The starting design is a 92-residue helical minibinder that rests its first and third helices against a bacterial DUF3303 domain-containing protein.

Target: MGQMYLHRFAYRDGVAKAEIDAAWAEAMRTFAKSGNWGGVERGITHHKTYGTSWGGYVLFEADDPEALARYQAYQLQHYAHAVEITIEPLYDMDSALADAIGSWR

Starting binder: HLTPKQIVVTRNFVRGAVEGALDALKREFDHYAAEGGPDAERKAEILEAGIEIYEDHAERFEEVDFSDEDAIVELFVEVQWDYYDIQKRVRQ

Folding the sequences together gives this model.
């Protein structure tokens, strides 16, 4: 129903361990209460979080532009000092591929 | 304070973080241990030490009181930092 997004976060060069730890502590408390990394009460559906050697990726779904804006504002307000953040809309290429593969089964 | 539902979600997420990281470290260790040579041996040593750290994290996960939000957050924070630190050292 909503639009899928890829949220990428990468630790900034030279960020102190204390800043990273504080960010994860706040992020975990936010996720625990809302079910998403933006603390948005309605309109965000969390799908997956992937960790990497330099940060991570989050797949999430937003029902409308206001929910997306709240999610993004939260990331910028709370974490931009520690991480570089990008959020991009996604489209589901596998849906078209799955239809083609299904016709061959 | 977290509701019972929030505790379950949190527990499942932290378990995934610990188990996922441990699995990734083991797979990378196997790769470099098989490759051989001084660079691969250095990476394998770092990863072996990292596996031991994550086996300890897995033990702590089984012992942590998930009704204690501060204890959960402390474990999760350490889990995130350790993965970053290990992988940064591997890639130096």
């Amino acid at each position: 129903m909503g639009q899928m997004y890829l949220h990428r976060f990468a630790y900034r060069d030279g960020v102190a361990k204390a800043e990273i730890d504080a960010a994860w502590a706040e992020a975990m408390r936010t996720f625990a209460k809302s079910g998403n990394w933006g603390g948005v009460e309605r309109g965000i559906t969390h799908h997956k979080t992937y960790g990497t050697s330099w940060g991570g990726y989050v797949l999430f779904e937003a029902d409308d532009p206001e929910a997306l804006a709240r999610y993004q504002a939260y990331q910028l307000q709370h974490y931009a000092h520690a991480v570089e953040i990008t959020i991009e809309p996604l489209y589901d290429m596998d849906s078209a591929l799955a239809d083609a593969i299904g016709s061959w089964r | 304070h977290l509701t019972p539902k929030q505790i379950v979600v949190t527990r499942n997420f932290v378990r995934g973080a610990v188990e996922g990281a441990l699995d990734a470290l083991k797979r990378e260790f196997d790769h470099y241990a098989a490759e051989g040579g001084p660079d691969a041996e250095r990476k394998a040593e770092i990863l072996e030490a990292g596996i031991e750290i994550y086996e300890d994290h897995a033990e702590r996960f089984e012992e942590v009181d998930f009704s204690d939000e501060d204890a959960i957050v402390e474990l999760f924070v350490e889990v995130q930092w350790d993965y970053y630190d290990i992988q940064k050292r591997v890639r130096q």

The binder's third helix supplies most of the interface. Its V73, F76, V77, Q80 and W81 follow a target helix from R29 back to K17, while its E69 and D70 form salt bridges with target R29. From the first helix, binder F13 reaches target M28, F31, W37 and T49.

All the complexes here are computed, so every binding outcome is a prediction rather than a measurement. Each design mutates the best one so far, the incumbent, and is compared with it.

## Design 1: A21K, H31K, W81Y

Problem: What do two added lysines, A21K and H31K, do alongside W81Y?

Solution: The modelled interface improves greatly, and this becomes the incumbent. Binder Y81 lies against target K17 and I20, as the larger tryptophan did, and neither lysine makes a lasting target contact. The contacts do not explain the gain.

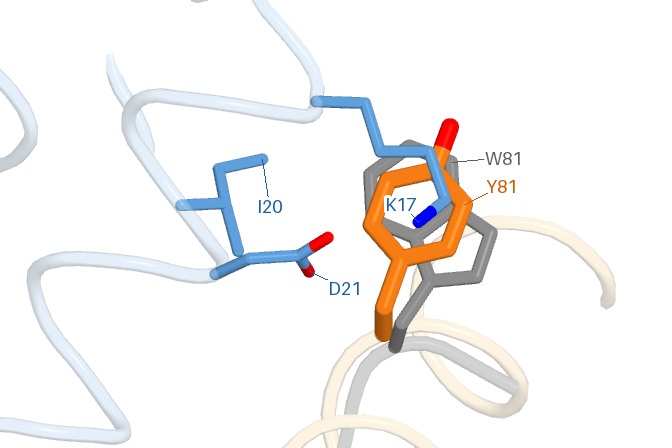
Binder W81Y near target K17, I20 and D21, with the old side chain gray, the new one orange and target residues blue. Dashes in these pictures mark polar contacts in a single prediction; the text counts only contacts that most of the models share.

## Design 2: D70G, Q80E, Y84F

Problem: How does the binder respond to D70G, Q80E and Y84F?

Solution: The predicted effect is negative. Binder E80 still meets target W24, and F84 keeps target Y11 and I20, but G70 loses the salt bridge to target R29. Binder Y83 also leaves target T52 and S53. Either loss could matter.

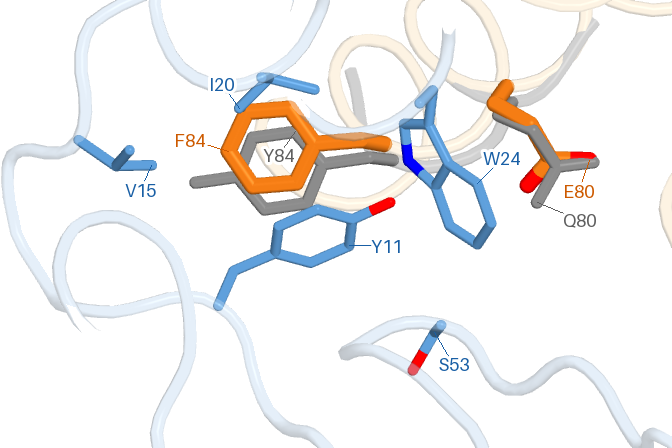
Binder Y84F and Q80E among target Y11, I20 and W24.

## Design 3: E69V, Y83S, Y84T

Problem: What follows from the smaller side chains of E69V, Y83S and Y84T?

Solution: The modelled interface deteriorates sharply, leaving no reliable placement. Valine cannot reproduce binder E69's salt bridges, which reach target R29 and K33 in the incumbent. Serine and threonine probably cover less of target T52, S53, Y11 and I20 than the tyrosines did.

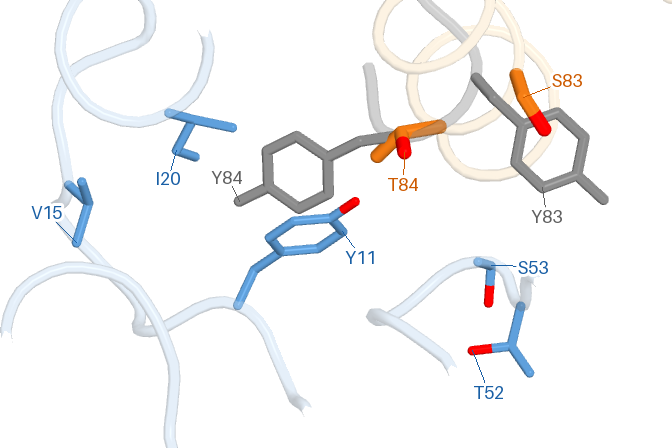
Binder Y84T and Y83S beside target Y11, I20, T52 and S53.

## Design 4: F13A, E69K, Q80V

Problem: How do F13A, E69K and Q80V fare together?

Solution: They are predicted to be very harmful, and the binder's position becomes uncertain. Alanine removes the ring that met target F31 and W37, lysine reverses the charge facing target R29 and K33, and valine shortens the side chain beside target W24. Any could contribute.

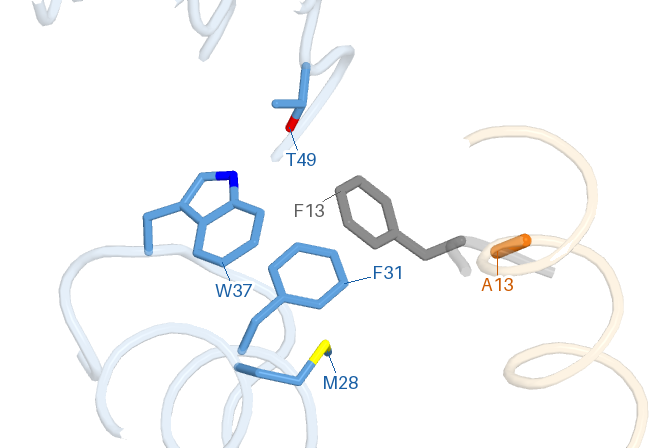
Binder F13A, overlaid on the incumbent's pose, with target M28, F31, W37 and T49.

## Design 5: F13L, D70L, Y81A

Problem: What happens with the aliphatic replacements F13L, D70L and Y81A?

Solution: The predicted effect is strongly negative, with no convincing complex. The binder gives up an acid that paired with target R29, along with rings that faced target F31 and W37 at one site and K17 and I20 at another. Hydrophobicity alone may be a poor substitute for shape and charge.

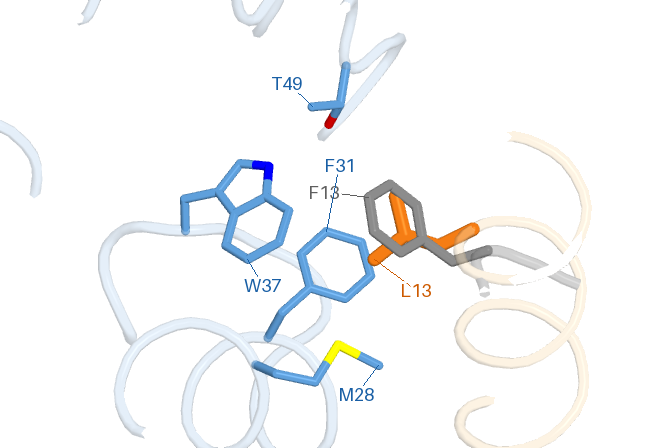
Binder F13L beside target M28, F31, W37 and T49.

## Design 6: L2Q, V14R, Q80M

Problem: Where do L2Q, V14R and Q80M lead?

Solution: The modelled interface deteriorates severely, and no dependable arrangement emerges. Binder L2 had rested on target A32 and K33, and Q80 on target W24. Binder V14 only grazed target M28, where a long, charged arginine may fit badly.

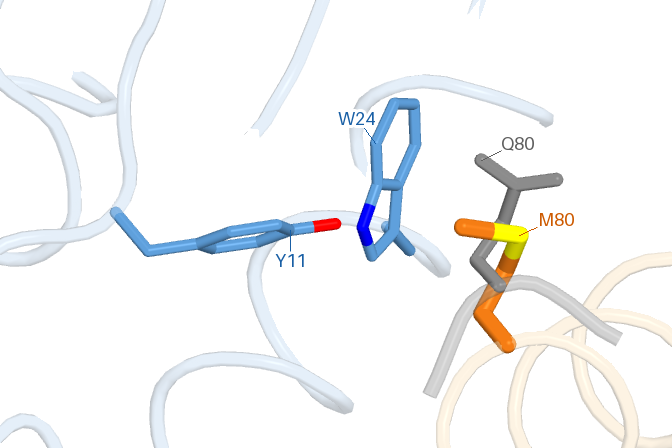
Binder Q80M, overlaid on the incumbent's pose, with target Y11 and W24.

## Design 7: E69W, Q80I, Y83E

Problem: What comes of combining E69W, Q80I and Y83E?

Solution: The combination is predicted to be very harmful, and the binder cannot be placed with confidence. Tryptophan offers no negative charge to target R29 and K33, isoleucine changes the shape facing target W24, and glutamate replaces the ring against target T52 and S53. Their effects cannot be separated.

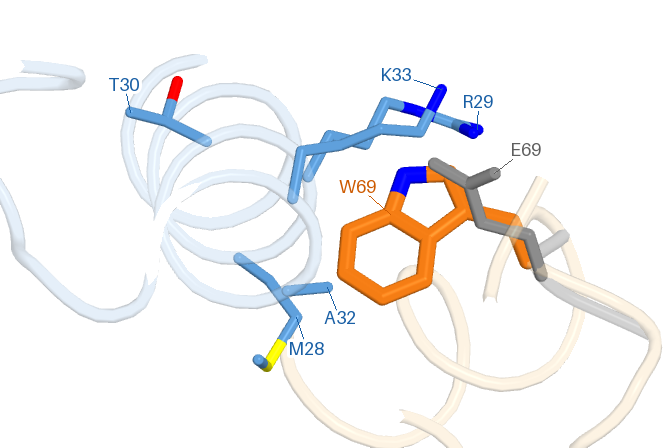
Binder E69W, overlaid on the incumbent's pose, near target R29, A32 and K33.

## Design 8: H57N, A71E, Y81W

Problem: How does restoring tryptophan through Y81W play out with H57N and A71E?

Solution: The predicted effect is strongly negative. Binder W81 keeps target K17 but misses I20, and binder Y83 loses target S53. Binder positions 57 and 71 have no lasting target contact before or after, but might affect the fold. These modest contact changes hardly explain so large a drop.

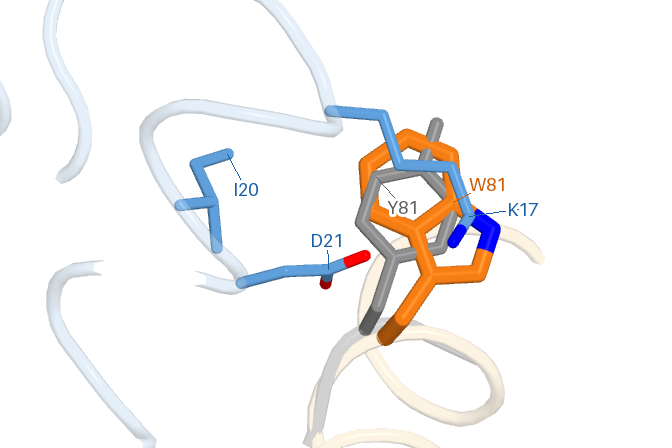
Binder Y81W beside target K17, I20 and D21.

## Design 9: F13Y, E69D, F76G

Problem: What do F13Y, E69D and F76G do to the fit?

Solution: The modelled interface deteriorates greatly, with no trustworthy pose. Glycine removes the ring that covered target W24 and M28 and may loosen the binder's helix. That is a plausible cause, though the added hydroxyl and shortened acid could also matter.

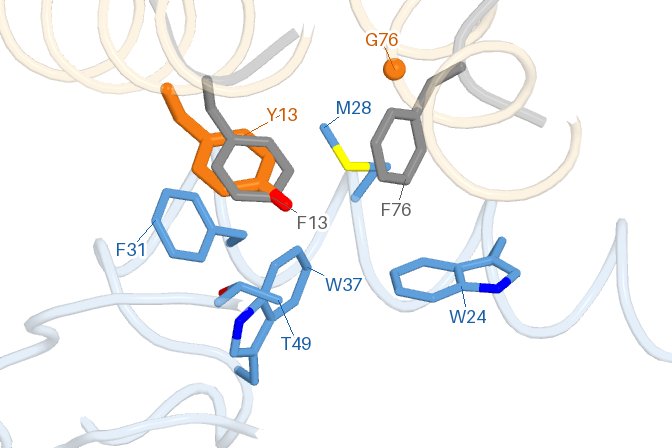
Binder F13Y and F76G with target W24, M28, F31 and W37.

## Design 10: F13L, E69R, Y83R

Problem: What if F13L accompanies two arginines, E69R and Y83R?

Solution: This design is predicted to be very harmful to binding, and its placement is unresolved. Binder R69 would probably repel target R29 and K33, which glutamate attracted. The rings that met target F31, W37, T52 and S53 are also gone.

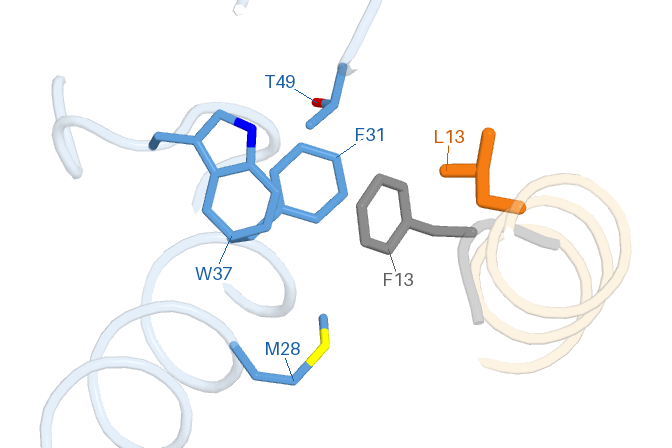
Binder F13L, overlaid on the incumbent's pose, with target M28, F31, W37 and T49.

## Design 11: Q6H, V14R, E69K

Problem: How does the interface respond to Q6H, V14R and E69K?

Solution: The predicted effect is strongly negative, leaving the binding geometry in doubt. Binder Q6 had hydrogen-bonded to the backbone of target K33. The new positive charges are likelier suspects than histidine, since they replace residues near the target's nonpolar M28 and basic R29 and K33.

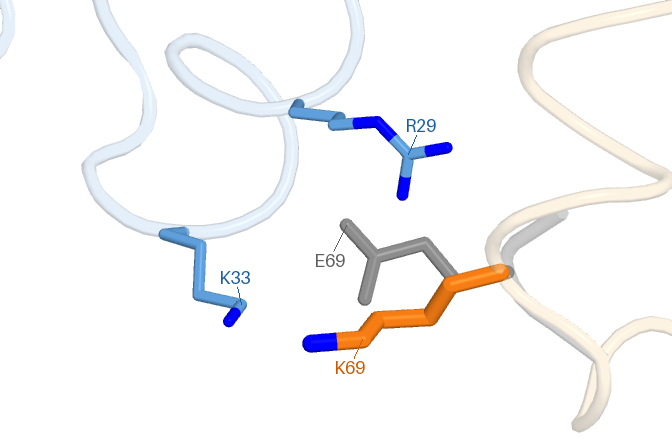
Binder E69K, overlaid on the incumbent's pose, facing target R29 and K33.

## Design 12: V9R, Y81W, Y83F

Problem: What does V9R do together with the aromatic swaps Y81W and Y83F?

Solution: The modelled interface improves, making this the incumbent. Where binder V9 merely brushed target F31, R9 hydrogen-bonds to the backbone of target A32 and lies against G35. Both swapped rings keep their partners. Binder I72 now meets target M28, and binder Y84 and Q87 reach target W54, although binder R91 loses its hydrogen bond to target S53. Arginine's reach may help, but no design isolates it.

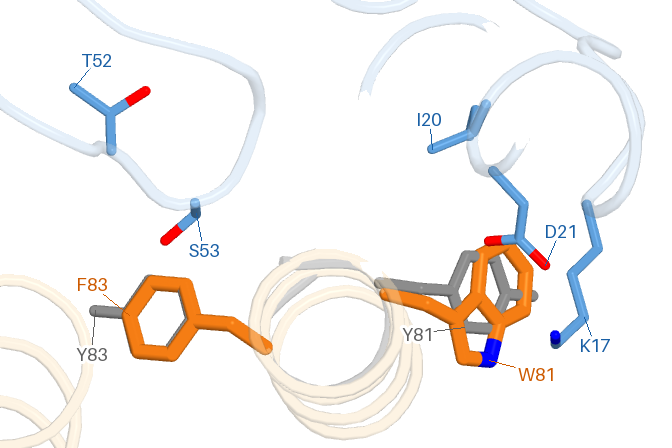
Binder Y81W and Y83F with target K17, I20, T52 and S53.

## Design 13: E28L, V77P, W81Y

Problem: How do E28L, V77P and W81Y affect the new incumbent?

Solution: They are predicted to be very harmful. Binder P77 still meets target D21, W24 and A25, Y81 keeps its partners, and binder L28 makes no stable contact. Elsewhere, binder E69, F83 and Y84 lose target R29, S53 and I20, respectively. Proline lacks a backbone amide hydrogen, so it may distort the helix carrying them all.

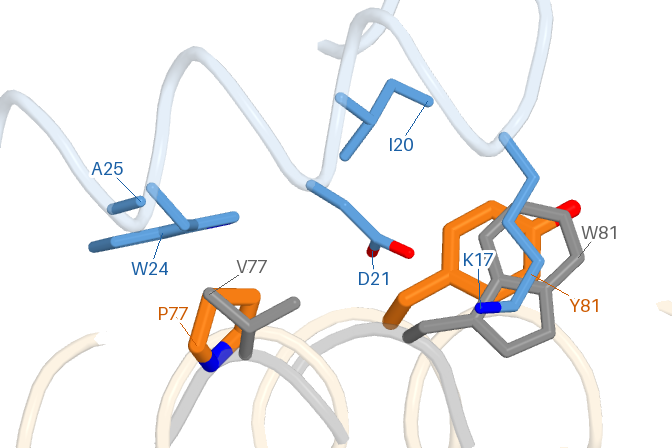
Binder V77P and W81Y along target K17, I20, D21, W24 and A25.

## Design 14: Q80Y, Y84E, K88F

Problem: What happens when Q80Y, Y84E and K88F redistribute the rings?

Solution: The modelled interface deteriorates sharply, without a credible placement. Binder Y84 had touched target Y11, I20 and W54, a hydrophobic patch that probably suits glutamate poorly. The new rings might also crowd target W24 and W54.

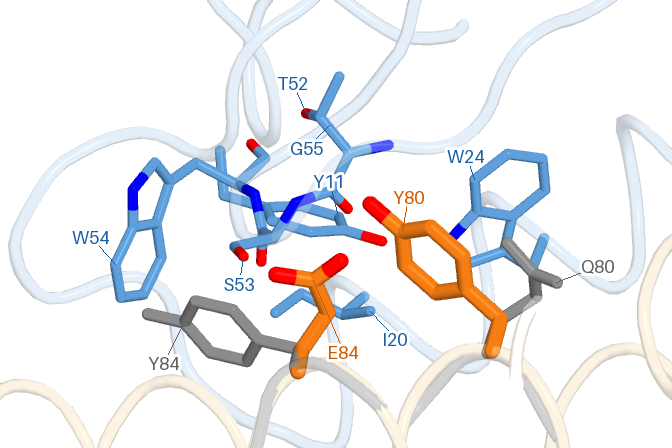
Binder Y84E and Q80Y, overlaid on the incumbent's pose, near target Y11, I20, W24 and W54.

## Design 15: Q6W, W81E, Q87N

Problem: What results from Q6W, W81E and Q87N?

Solution: A large negative effect is predicted, and the pose is uncertain. The binder's glutamines had hydrogen-bonded to the target's K33 backbone and S53. Glutamate could in principle pair with target K17, but lacks tryptophan's broad surface for covering I20.

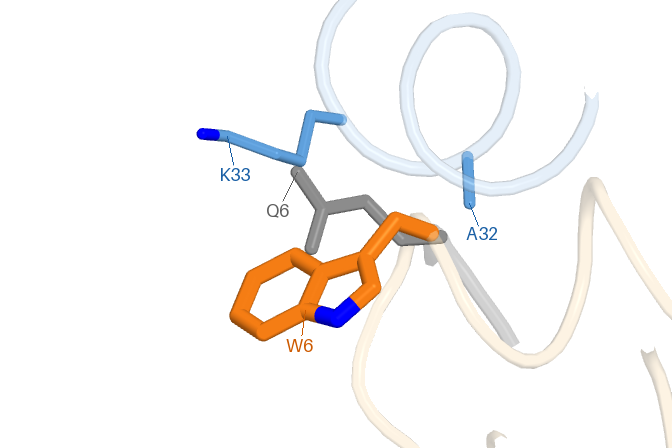
Binder Q6W beside target A32 and K33.

## Design 16: V14I, W81Y, Q87M

Problem: How does a design with V14I, W81Y and Q87M compare?

Solution: The mutations are predicted to be harmless but bring no clear gain, so the incumbent stays. Binder I14 settles against target M28, and Y81 keeps target K17 and I20. Binder R91 replaces position 87 in hydrogen-bonding to target S53, while packing against target W54 falls away. Gains and losses may cancel.

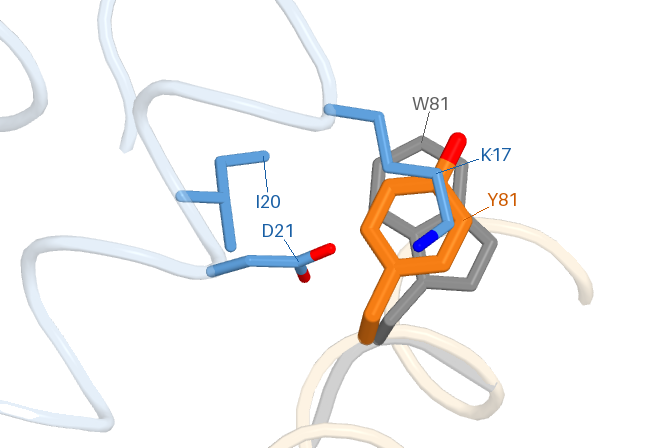
Binder W81Y near target K17, I20 and D21.

## Design 17: Q6H, E69S, I72V

Problem: What changes with Q6H, E69S and I72V?

Solution: The modelled interface deteriorates. Binder H6 preserves the backbone hydrogen bond to target K33, but binder S69 trades salt bridges for a hydrogen bond to target R29, and V72 falls short of target M28. Weaker charge pairing and packing are plausible causes.

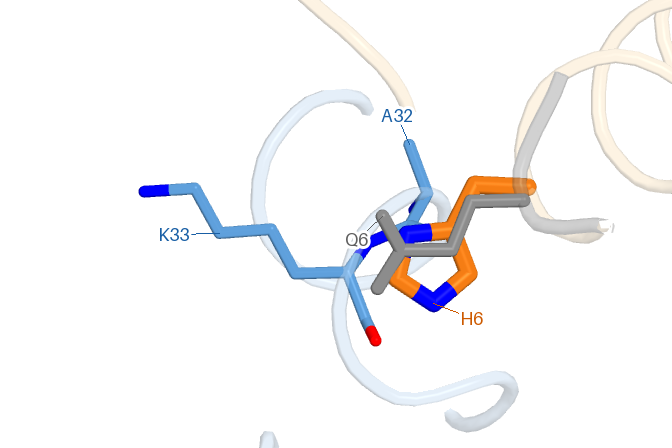
Binder Q6H beside target A32 and K33.

## Design 18: H1Q, Q6H, D70S

Problem: How does Q6H fare with H1Q and D70S?

Solution: The predicted effect is negative. Binder H6 again holds the target's K33 backbone, while binder position 1 loses only a glancing contact. Binder S70 gives up the salt bridge to target R29, a likely cost, and binder L2 and I72 slip off target A32 and M28, respectively.

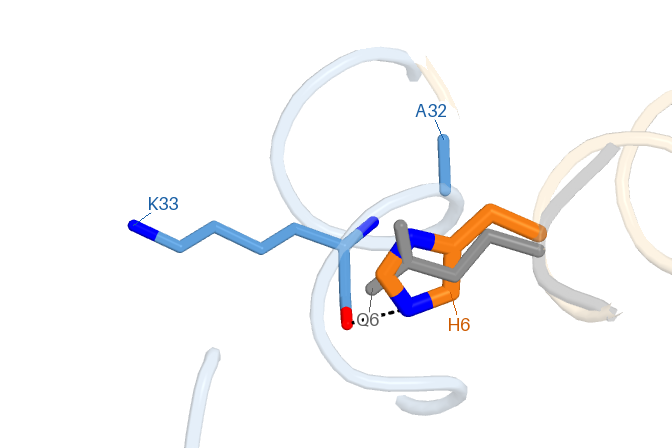
Binder Q6H with target A32 and K33.

## What this target wants

Design 12 is the best overall, with a modelled interface far better than the start's. It carries V9R, A21K, H31K and Y83F, with tryptophan back at position 81.

Final binder: HLTPKQIVRTRNFVRGAVEGKLDALKREFDKYAAEGGPDAERKAEILEAGIEIYEDHAERFEEVDFSDEDAIVELFVEVQWDFYDIQKRVRQ

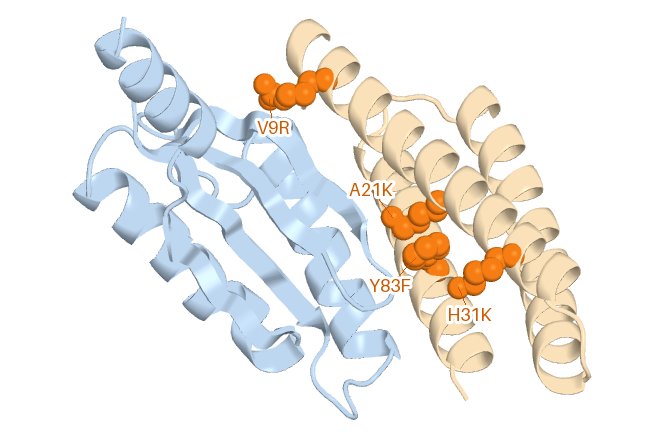
The final complex, with the target pale blue, the binder pale orange and side chains that differ from the start as orange spheres.

Because the mutations come in groups, preferences at single positions are inferences. The predictions favor a hydrophobic center, with binder F13 against target F31 and W37, and binder I72, V73, F76 and V77 over the target helix around W24 and M28. They also favor keeping binder Q80 beside target W24, and the acids E69 and D70 facing the target's basic R29 and K33 patch.

At one end, they favor aromatic rings at binder positions 81, 83 and 84, covering target K17, I20, T52, S53, Y11 and W54. Neither tryptophan nor tyrosine consistently wins at 81. At the other end, the best design has hydrogen-bond donors, binder Q6 and R9, reaching the target backbone at K33 and A32.

The predictions disfavor designs that strip those rings, neutralize or reverse the acids, put arginine at binder position 14, or introduce glycine or proline into the third helix.